# An antibody interface with an Enterococcus FeS cluster biogenesis protein

## The starting design and its pose

The starting design was an antibody Fv whose heavy and light chains both rested on a site of loops, short helices and strands in an FeS cluster biogenesis domain-containing protein from Enterococcus.

Target sequence: MKLTLTPEAIEKLQTKMQKGDYILLDYEDATGPFVDSAASCQLYPSFRFLFVPGDFDQEKLAVYDHVHETPLGKVYMKSRSEMLLDEDVRVVVEPVYHALQLRSDSGILANNIEVRRINPADYEGKTNTTPGTC

Starting design: VH: QVQLVQSGAEVKKPGASVKVSCKASGYTFTNSYIHWVRQAPGQGLEWMGYILVKLGNTKYAQNFQDRVTMTRDTSISTAYMELSRLRSDDTAVYYCARVGTRRSSHDRLDYWGQGTTVTVSS VL: DIVMSQSPSSLSASVGDRVTITCKSSQSLFNSYYNKNFLAWYQQKPGKSPKLLIYWASSRQSGVPDRFSGSGSGTDFTLTISSLQPEDFATYYCQQTKILITFGQGTKLEIK

Predicted structure:
Amino acid sequence: MKLTLTPEAIEKLQTKMQKGDYILLDYEDATGPFVDSAASCQLYPSFRFLFVPGDFDQEKLAVYDHVHETPLGKVYMKSRSEMLLDEDVRVVVEPVYHALQLRSDSGILANNIEVRRINPADYEGKTNTTPGTC
Amino acid sequence: QVQLVQSGAEVKKPGASVKVSCKASGYTFTNSYIHWVRQAPGQGLEWMGYILVKLGNTKYAQNFQDRVTMTRDTSISTAYMELSRLRSDDTAVYYCARVGTRRSSHDRLDYWGQGTTVTVSS
Amino acid sequence: DIVMSQSPSSLSASVGDRVTITCKSSQSLFNSYYNKNFLAWYQQKPGKSPKLLIYWASSRQSGVPDRFSGSGSGTDFTLTISSLQPEDFATYYCQQTKILITFGQGTKLEIK
Repeated sequence: MKLTLTPEAIEKLQTKMQKGDYILLDYEDATGPFVDSAASCQLYPSFRFLFVPGDFDQEKLAVYDHVHETPLGKVYMKSRSEMLLDEDVRVVVEPVYHALQLRSDSGILANNIEVRRINPADYEGKTNTTPGTC
Repeated sequence: QVQLVQSGAEVKKPGASVKVSCKASGYTFTNSYIHWVRQAPGQGLEWMGYILVKLGNTKYAQNFQDRVTMTRDTSISTAYMELSRLRSDDTAVYYCARVGTRRSSHDRLDYWGQGTTVTVSS
Repeated sequence: DIVMSQSPSSLSASVGDRVTITCKSSQSLFNSYYNKNFLAWYQQKPGKSPKLLIYWASSRQSGVPDRFSGSGSGTDFTLTISSLQPEDFATYYCQQTKILITFGQGTKLEIK
């Protein structure tokens, strides 16, 4: 898989990141250290960008086992989630709502990509999802 | 033409398990979710969960989470639902249903299997 | 948890009648990303699997007669059959897909 970012997507992502952040293109499949309880209530997993402070424990990021070099720096992904995408994937900003999208030659692969900077304290000892609170 | 063909009726005793199959044809099986929905006699529809066929990822409704296992075999285009520790109130017709992975079709169960009657009696 | 409530639970009508069935959700079904309400309607005849009629509250599935229409937004939705035919006597279910999947309890439409 090849991942590219448009200039508009780069600008939008840069406003949310800090120097030294890890950049994750995360598929919310209930794996890894950043599982939200609200995400367990969504019918289908979605893609999101996560910025993780550079002093975060790298062993907890092991599930993000594939890297893409980009003008923002290294973008890490779960290699399994790439099987849901196409060979050539672009991160774009759509013109109506200015939301981030994943696109390919086959069209839009993911809409309204969330961008979040992680506060590690929100995930310490609380990563178990419980679907009964929907 | 899309078809989902399910395995035949089952009669089980309480405490046993049942495994229902759902064979897909007429489309690319790996480009879909397979959902499972059951209907007790004279009752409405109850969603049990789904499997994302391509990756094997599952999501289960809370009241089935500790008893249901959904799997698939992509080599034979077949999805499976296994329900363990059966009780008499698990007596129902069990349906498989398809959702395409295309973005605009995620919200609906467009093709259904014929249903599999599972009877749990002592 | 989104609770889906259908009204009425059963209904008697004659061929040619106009029928409305309502569905209320405990939370808004509007998805702002798609600009759509994530509500569908299904028809089920005895001994048969459900058949999709309406999705996104108001879009008719291919092959569904135009006498079936859906309307509503947010929490209040309606299925309308403009002129009942003999084959329309069945049970009707609404469904939400915004937070997991919940079905309404069903509305049985019977011949008068």

Residues are numbered sequentially along each chain, without an antibody numbering scheme. Each reported effect rests on how a predicted interface was rated, so structures and outcomes alike were computed rather than measured.

At the centre of the site lay target Leu43 and Tyr44. Heavy-chain Tyr33, His35 and Tyr50 surrounded the tyrosine, with His35 hydrogen bonded to it, while heavy-chain Trp47 and Tyr50 and light-chain Thr97 and Ile101 enclosed the leucine. Heavy-chain Leu52, Lys54 and Leu55 of CDR-H2 covered the target helix bearing Arg80, Met83 and Leu84. Elsewhere, heavy-chain Arg103 met target Ile108, and light-chain Tyr33 met target Asn111 and Asn112.

Each step below was made from, and compared with, the best design up to that point, termed the baseline.

## The central loop and the neighbouring strand

The first step combined heavy-chain Y33I with light-chain Y34L, and computed binding went down sharply. The heavy-chain tyrosine had lain against target Tyr44, whereas the light-chain tyrosine had only grazed target Asn111. The variant could not be placed reliably, so its contacts were unknown. Loss of the central ring was the likelier cause, although the pair did not separate the two effects.

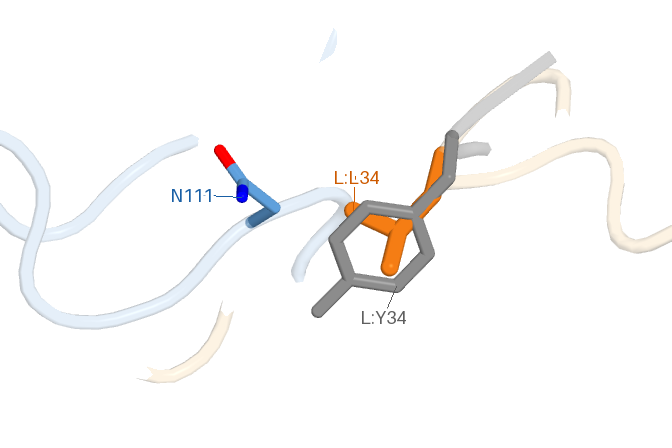
Light-chain Y34L is shown near target Asn111, with the variant laid onto the earlier pose, the old side chain gray, the new one orange and the target blue. Throughout, dashed lines are the polar contacts of just the one model drawn; only those that persist from model to model count as bonds in the text.

Heavy-chain R103F, in CDR-H3, was computed to be favorable and entered the baseline. The arginine had leaned on target Ile108; the phenylalanine kept that contact and extended to target Asn111. Heavy-chain His35 also gained contact with target Leu43. A flat, uncharged ring probably suited the nonpolar isoleucine better than a flexible, charged side chain that is costly to remove from water.

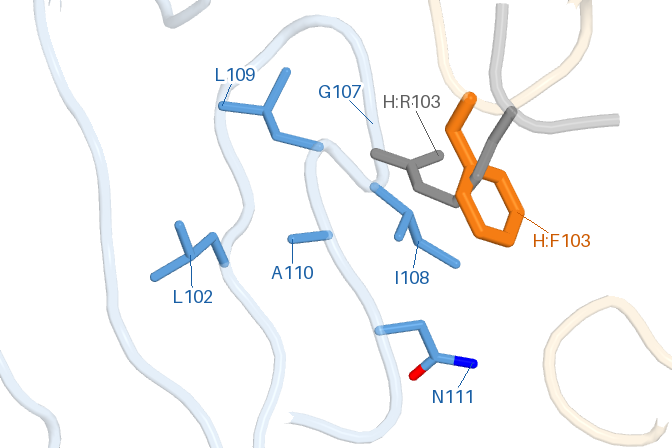
Heavy-chain R103F is shown with target Leu102 and the stretch from Gly107 to Asn111.

Heavy-chain Y33F with K59N was computed to be strongly unfavorable and was set aside. In the baseline, heavy-chain Tyr33 touched target Tyr44, and heavy-chain Lys59 donated a hydrogen bond to the backbone of target Gln42. The shorter asparagine may have failed to reach that backbone, but no dependable pose was available to check this.

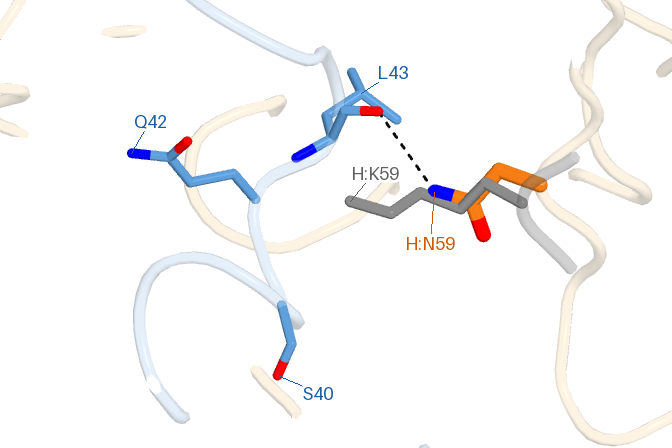
Heavy-chain K59N is shown beside target Ser40, Gln42 and Leu43.

## CDR-H2 and the target helix

When heavy-chain Y33F was paired with K54D, computed binding went down and the baseline stood. The phenylalanine still met target Tyr44, and the aspartate stayed against target Met83 while its backbone bonded to target Arg80. Neighbouring CDR-H2 residues gained contacts with target Tyr27 and Asp29, but heavy-chain Leu55 lost its bond to target Arg80 and its contact with Leu84. Since both Y33F variants shared a baseline, the milder decline suggested that K59N was more damaging than K54D in that setting.

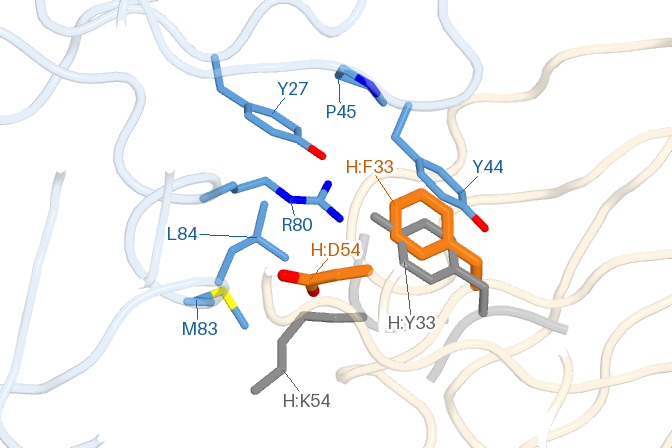
Heavy-chain K54D and Y33F are shown with target Tyr27, Tyr44, Arg80, Met83 and Leu84.

The next pair, heavy-chain L52W and K54Y, was computed to be highly unfavorable and was not kept. The tryptophan retained the leucine's contact with target Leu84 and added Tyr27, while the tyrosine retained target Met83 and added Arg80. Heavy-chain Leu55, however, again lost its hold on target Leu84 and its backbone bond to Arg80. The larger rings appeared to make their contacts at the expense of the loop's existing fit.

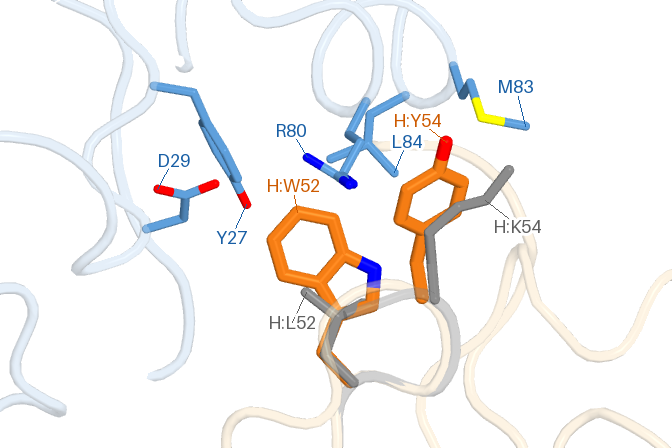
Heavy-chain L52W and K54Y are shown with target Tyr27, Arg80, Met83 and Leu84, with the old binder laid onto the new pose.

With heavy-chain K54M and L55Y, computed binding fell steeply, leaving the baseline unchanged. The methionine reached target Leu84 as well as Met83. The tyrosine kept the backbone bond to target Arg80 but left the Met83 and Leu84 surface that leucine had covered, turning to target Tyr27 and Ser81 and forming further hydrogen bonds. These may have been a poor exchange for the leucine's nonpolar packing, though either mutation could have contributed.

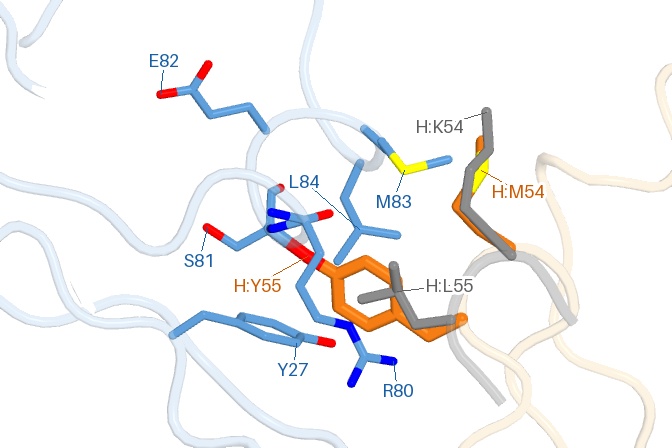
Heavy-chain L55Y and K54M are shown with target Tyr27 and the stretch from Arg80 to Leu84.

## The rim of the site and the contacts within it

Heavy-chain T101L together with light-chain N35F was computed to be favorable, and both were carried forward. Neither original residue had made a steady contact. The new leucine merely brushed target Leu84, whereas the phenylalanine, in CDR-L1, settled against target Tyr97 and Asn112. Heavy-chain Phe103 also spread onto target Leu109 and Ala110, although a salt bridge between heavy-chain Arg102 and target Asp86 was lost. Added packing at the rim plausibly explained the gain, but neither mutation was tested alone.

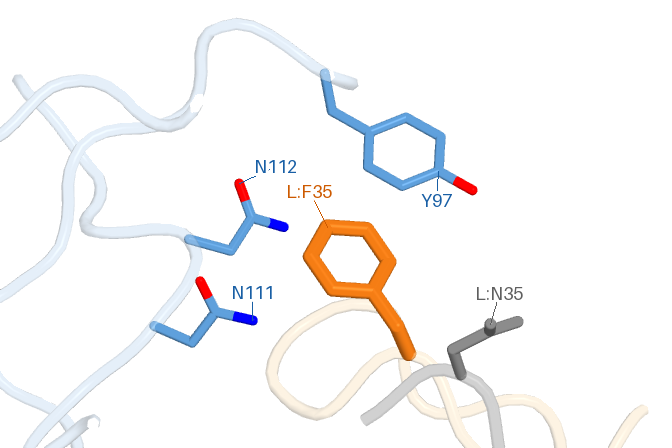
Light-chain N35F is shown with target Tyr97, Asn111 and Asn112.

Combining heavy-chain Y33N with light-chain L100T sent computed binding far down, and the pair was dropped. The asparagine scarcely reached target Tyr44, where the tyrosine had packed. The threonine, in CDR-L3, lacked the leucine's backbone hydrogen bond with target Cys41 and only skimmed Cys41 and Leu43. Heavy-chain Phe103 also withdrew from target Leu109 and Ala110. Two central supports seemed to have loosened at once, and the return of the salt bridge to target Asp86 did not compensate.

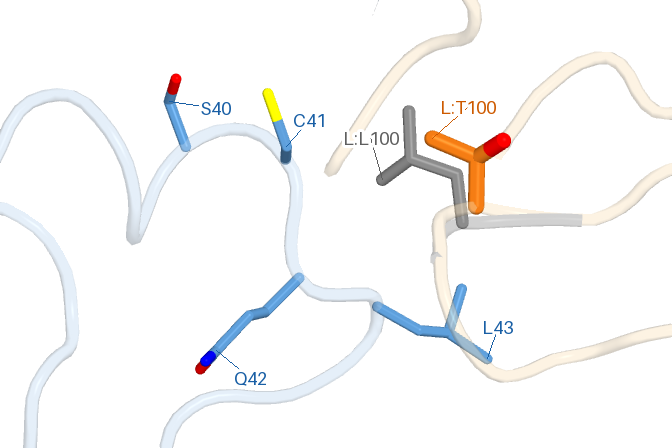
Light-chain L100T is shown beside target Ser40, Cys41, Gln42 and Leu43.

Heavy-chain L55Y on its own was computed to be unfavorable, so the leucine stayed. The tyrosine lay against target Arg80 and Met83 but lost both the Leu84 contact and the backbone bond to Arg80. This single mutation suggested that a compact aliphatic side chain fitted the helix better than a long aromatic one.

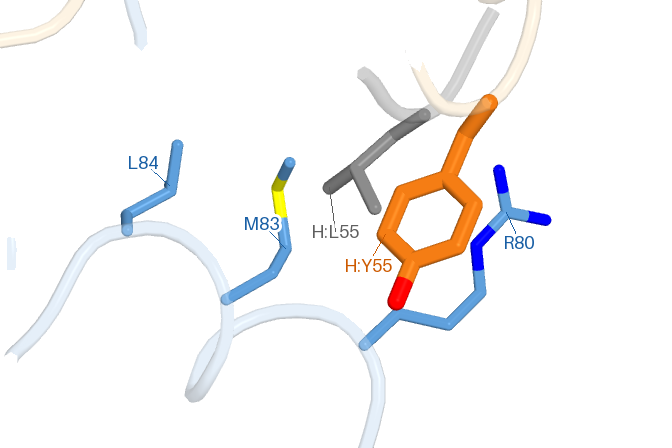
Heavy-chain L55Y is shown with target Arg80, Met83 and Leu84.

With heavy-chain D107P and light-chain Y33N, computed binding went up, and the pair joined the baseline. The aspartate had made no steady contact, and the proline lightly touched target Leu43 and Tyr44. The light-chain tyrosine had covered target Ser46, Ala110, Asn111 and Asn112 and bonded to the backbone of Phe47. Asparagine replaced this with hydrogen bonds to target Ser46, Asn111 and Asn112, while heavy-chain Phe103 gave up target Leu109 and Ala110. A small amide may have matched this polar patch, and proline may have stiffened CDR-H3, but their shares could not be separated.

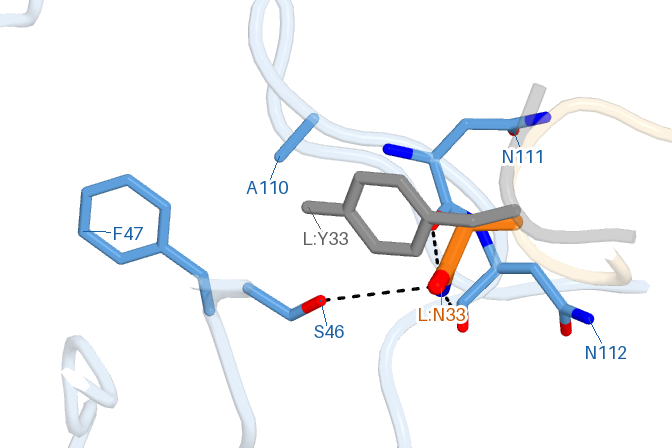
Light-chain Y33N is shown with target Ser46, Phe47, Ala110, Asn111 and Asn112.

## Positions around the central loop and in CDR-H3

Light-chain K98V was computed to be about neutral and was not adopted. Lysine and valine alike made only glancing contact with target Cys41, Gln42 and Leu43, so this CDR-L3 side chain probably contributed little.

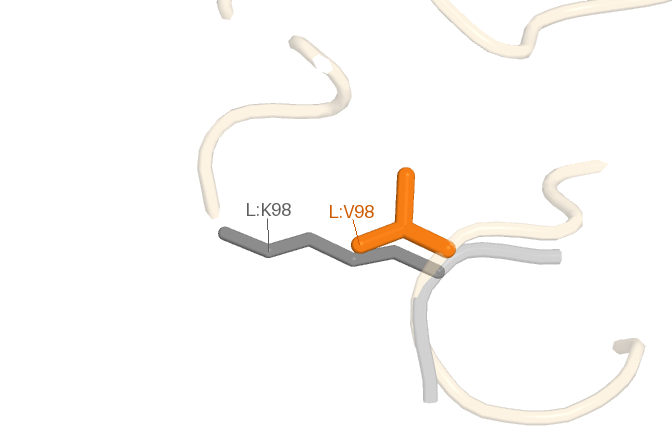
Light-chain K98V is shown with no target residue close enough to be drawn.

Heavy-chain N57H with K59Y lowered computed binding, and the baseline was retained. The histidine pressed against target Asp29, which the asparagine had hardly touched. The tyrosine met target Gly132 but did not reproduce the lysine's bonds to the backbone of target Ser40 and Gln42. Despite some new contacts elsewhere, heavy-chain His35 lost target Tyr44 and heavy-chain Trp47 lost target Leu43, suggesting that the disturbance had spread to the centre.

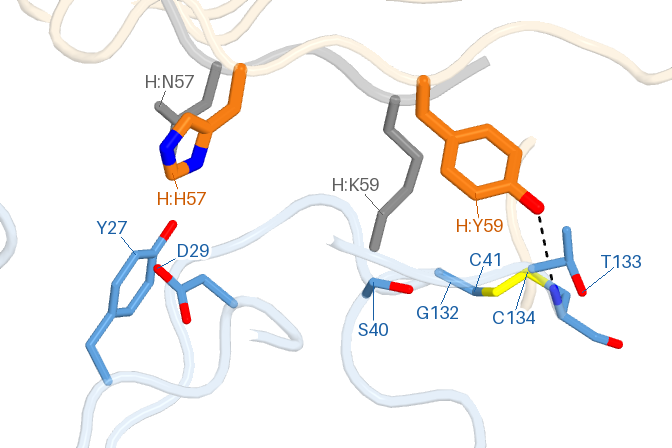
Heavy-chain K59Y and N57H are shown with target Asp29, Ser40, Cys41, Gly132 and Cys134.

The mutation heavy-chain R102H was computed to be strongly unfavorable and was rejected. The arginine had only brushed target Ser106, and the histidine was similarly marginal at target Asp86 and Leu109, so local contacts did not explain the size of the effect. An indirect cause was possible: light-chain Asn33 lost its bonds to target Ser46 and the Asn112 backbone, and light-chain Phe35 parted from target Asn112.

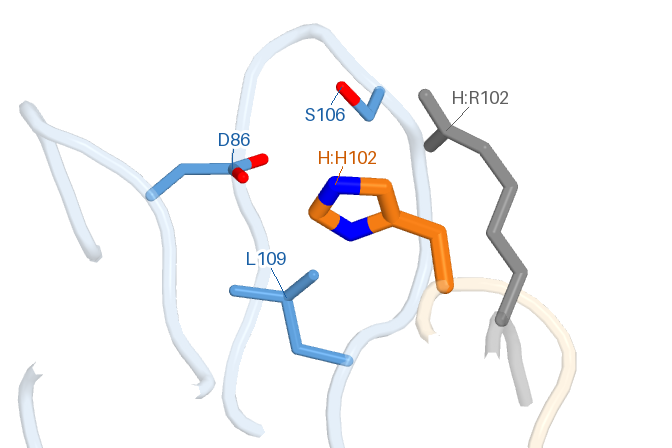
Heavy-chain R102H is shown with target Asp86, Ser106 and Leu109.

After heavy-chain Y33M, computed binding went down sharply, and the tyrosine was kept. Methionine still touched target Tyr44, but heavy-chain His35 and Tyr50 both lost their contacts with that residue, including the histidine's hydrogen bond. The tyrosine therefore appeared to organize the surrounding pocket, a reading consistent with the decline of every variant that replaced it.

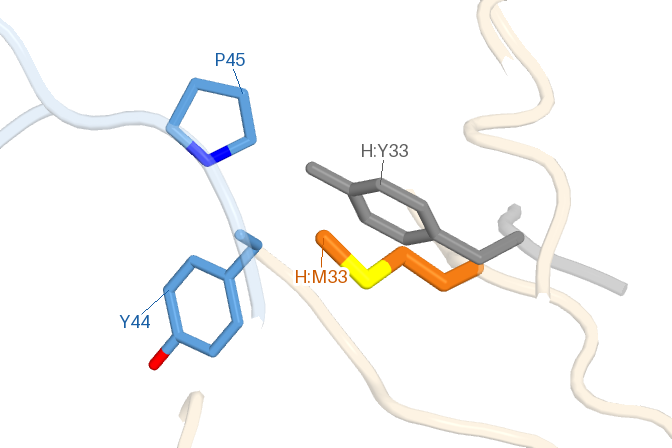
Heavy-chain Y33M is shown with target Tyr44 and Pro45.

## The resulting interface

The best design overall carried heavy-chain T101L, R103F and D107P with light-chain Y33N and N35F, and its computed binding was far above that of the start.

Final design: VH: QVQLVQSGAEVKKPGASVKVSCKASGYTFTNSYIHWVRQAPGQGLEWMGYILVKLGNTKYAQNFQDRVTMTRDTSISTAYMELSRLRSDDTAVYYCARVGLRFSSHPRLDYWGQGTTVTVSS VL: DIVMSQSPSSLSASVGDRVTITCKSSQSLFNSNYFKNFLAWYQQKPGKSPKLLIYWASSRQSGVPDRFSGSGSGTDFTLTISSLQPEDFATYYCQQTKILITFGQGTKLEIK

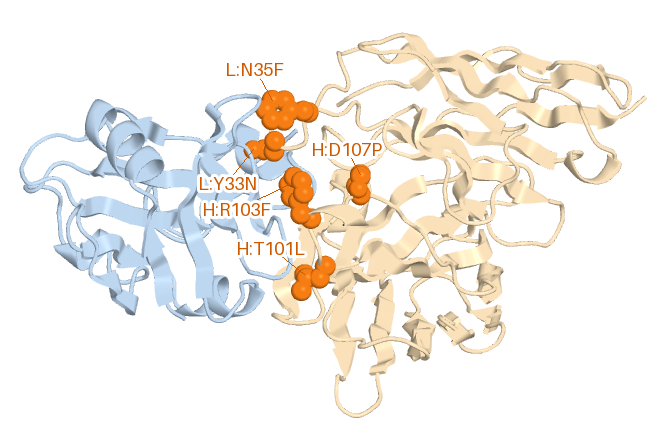
The whole final complex is shown with the target pale blue, the binder pale orange and the side chains that differ from the start as orange spheres.

The predictions favored a binder that enclosed target Leu43 and Tyr44 in a largely aromatic pocket, built from heavy-chain Tyr33, His35, Trp47 and Tyr50 and completed by light-chain Thr97 and Ile101. Beside it, they favored a long hydrogen-bond donor at heavy-chain Lys59 and the backbone pairing of light-chain Leu100 with target Cys41, though both positions were changed only in pairs. The target helix was best served by aliphatic residues, namely heavy-chain Leu52 and, on firmer evidence, Leu55.

At the rim, the preferred design placed an aromatic ring at heavy-chain Phe103 against target Ile108 and Asn111. It also had a ring at light-chain Phe35 and a small amide at light-chain Asn33, which arrived together with nonpolar heavy-chain Leu101 and Pro107, respectively. The predictions argued against replacing heavy-chain Tyr33, crowding CDR-H2 with larger rings, or exchanging heavy-chain Arg102 for histidine despite its slight direct contact. New contacts generally did not raise computed binding when they came at the cost of the central pocket or the fit against the helix.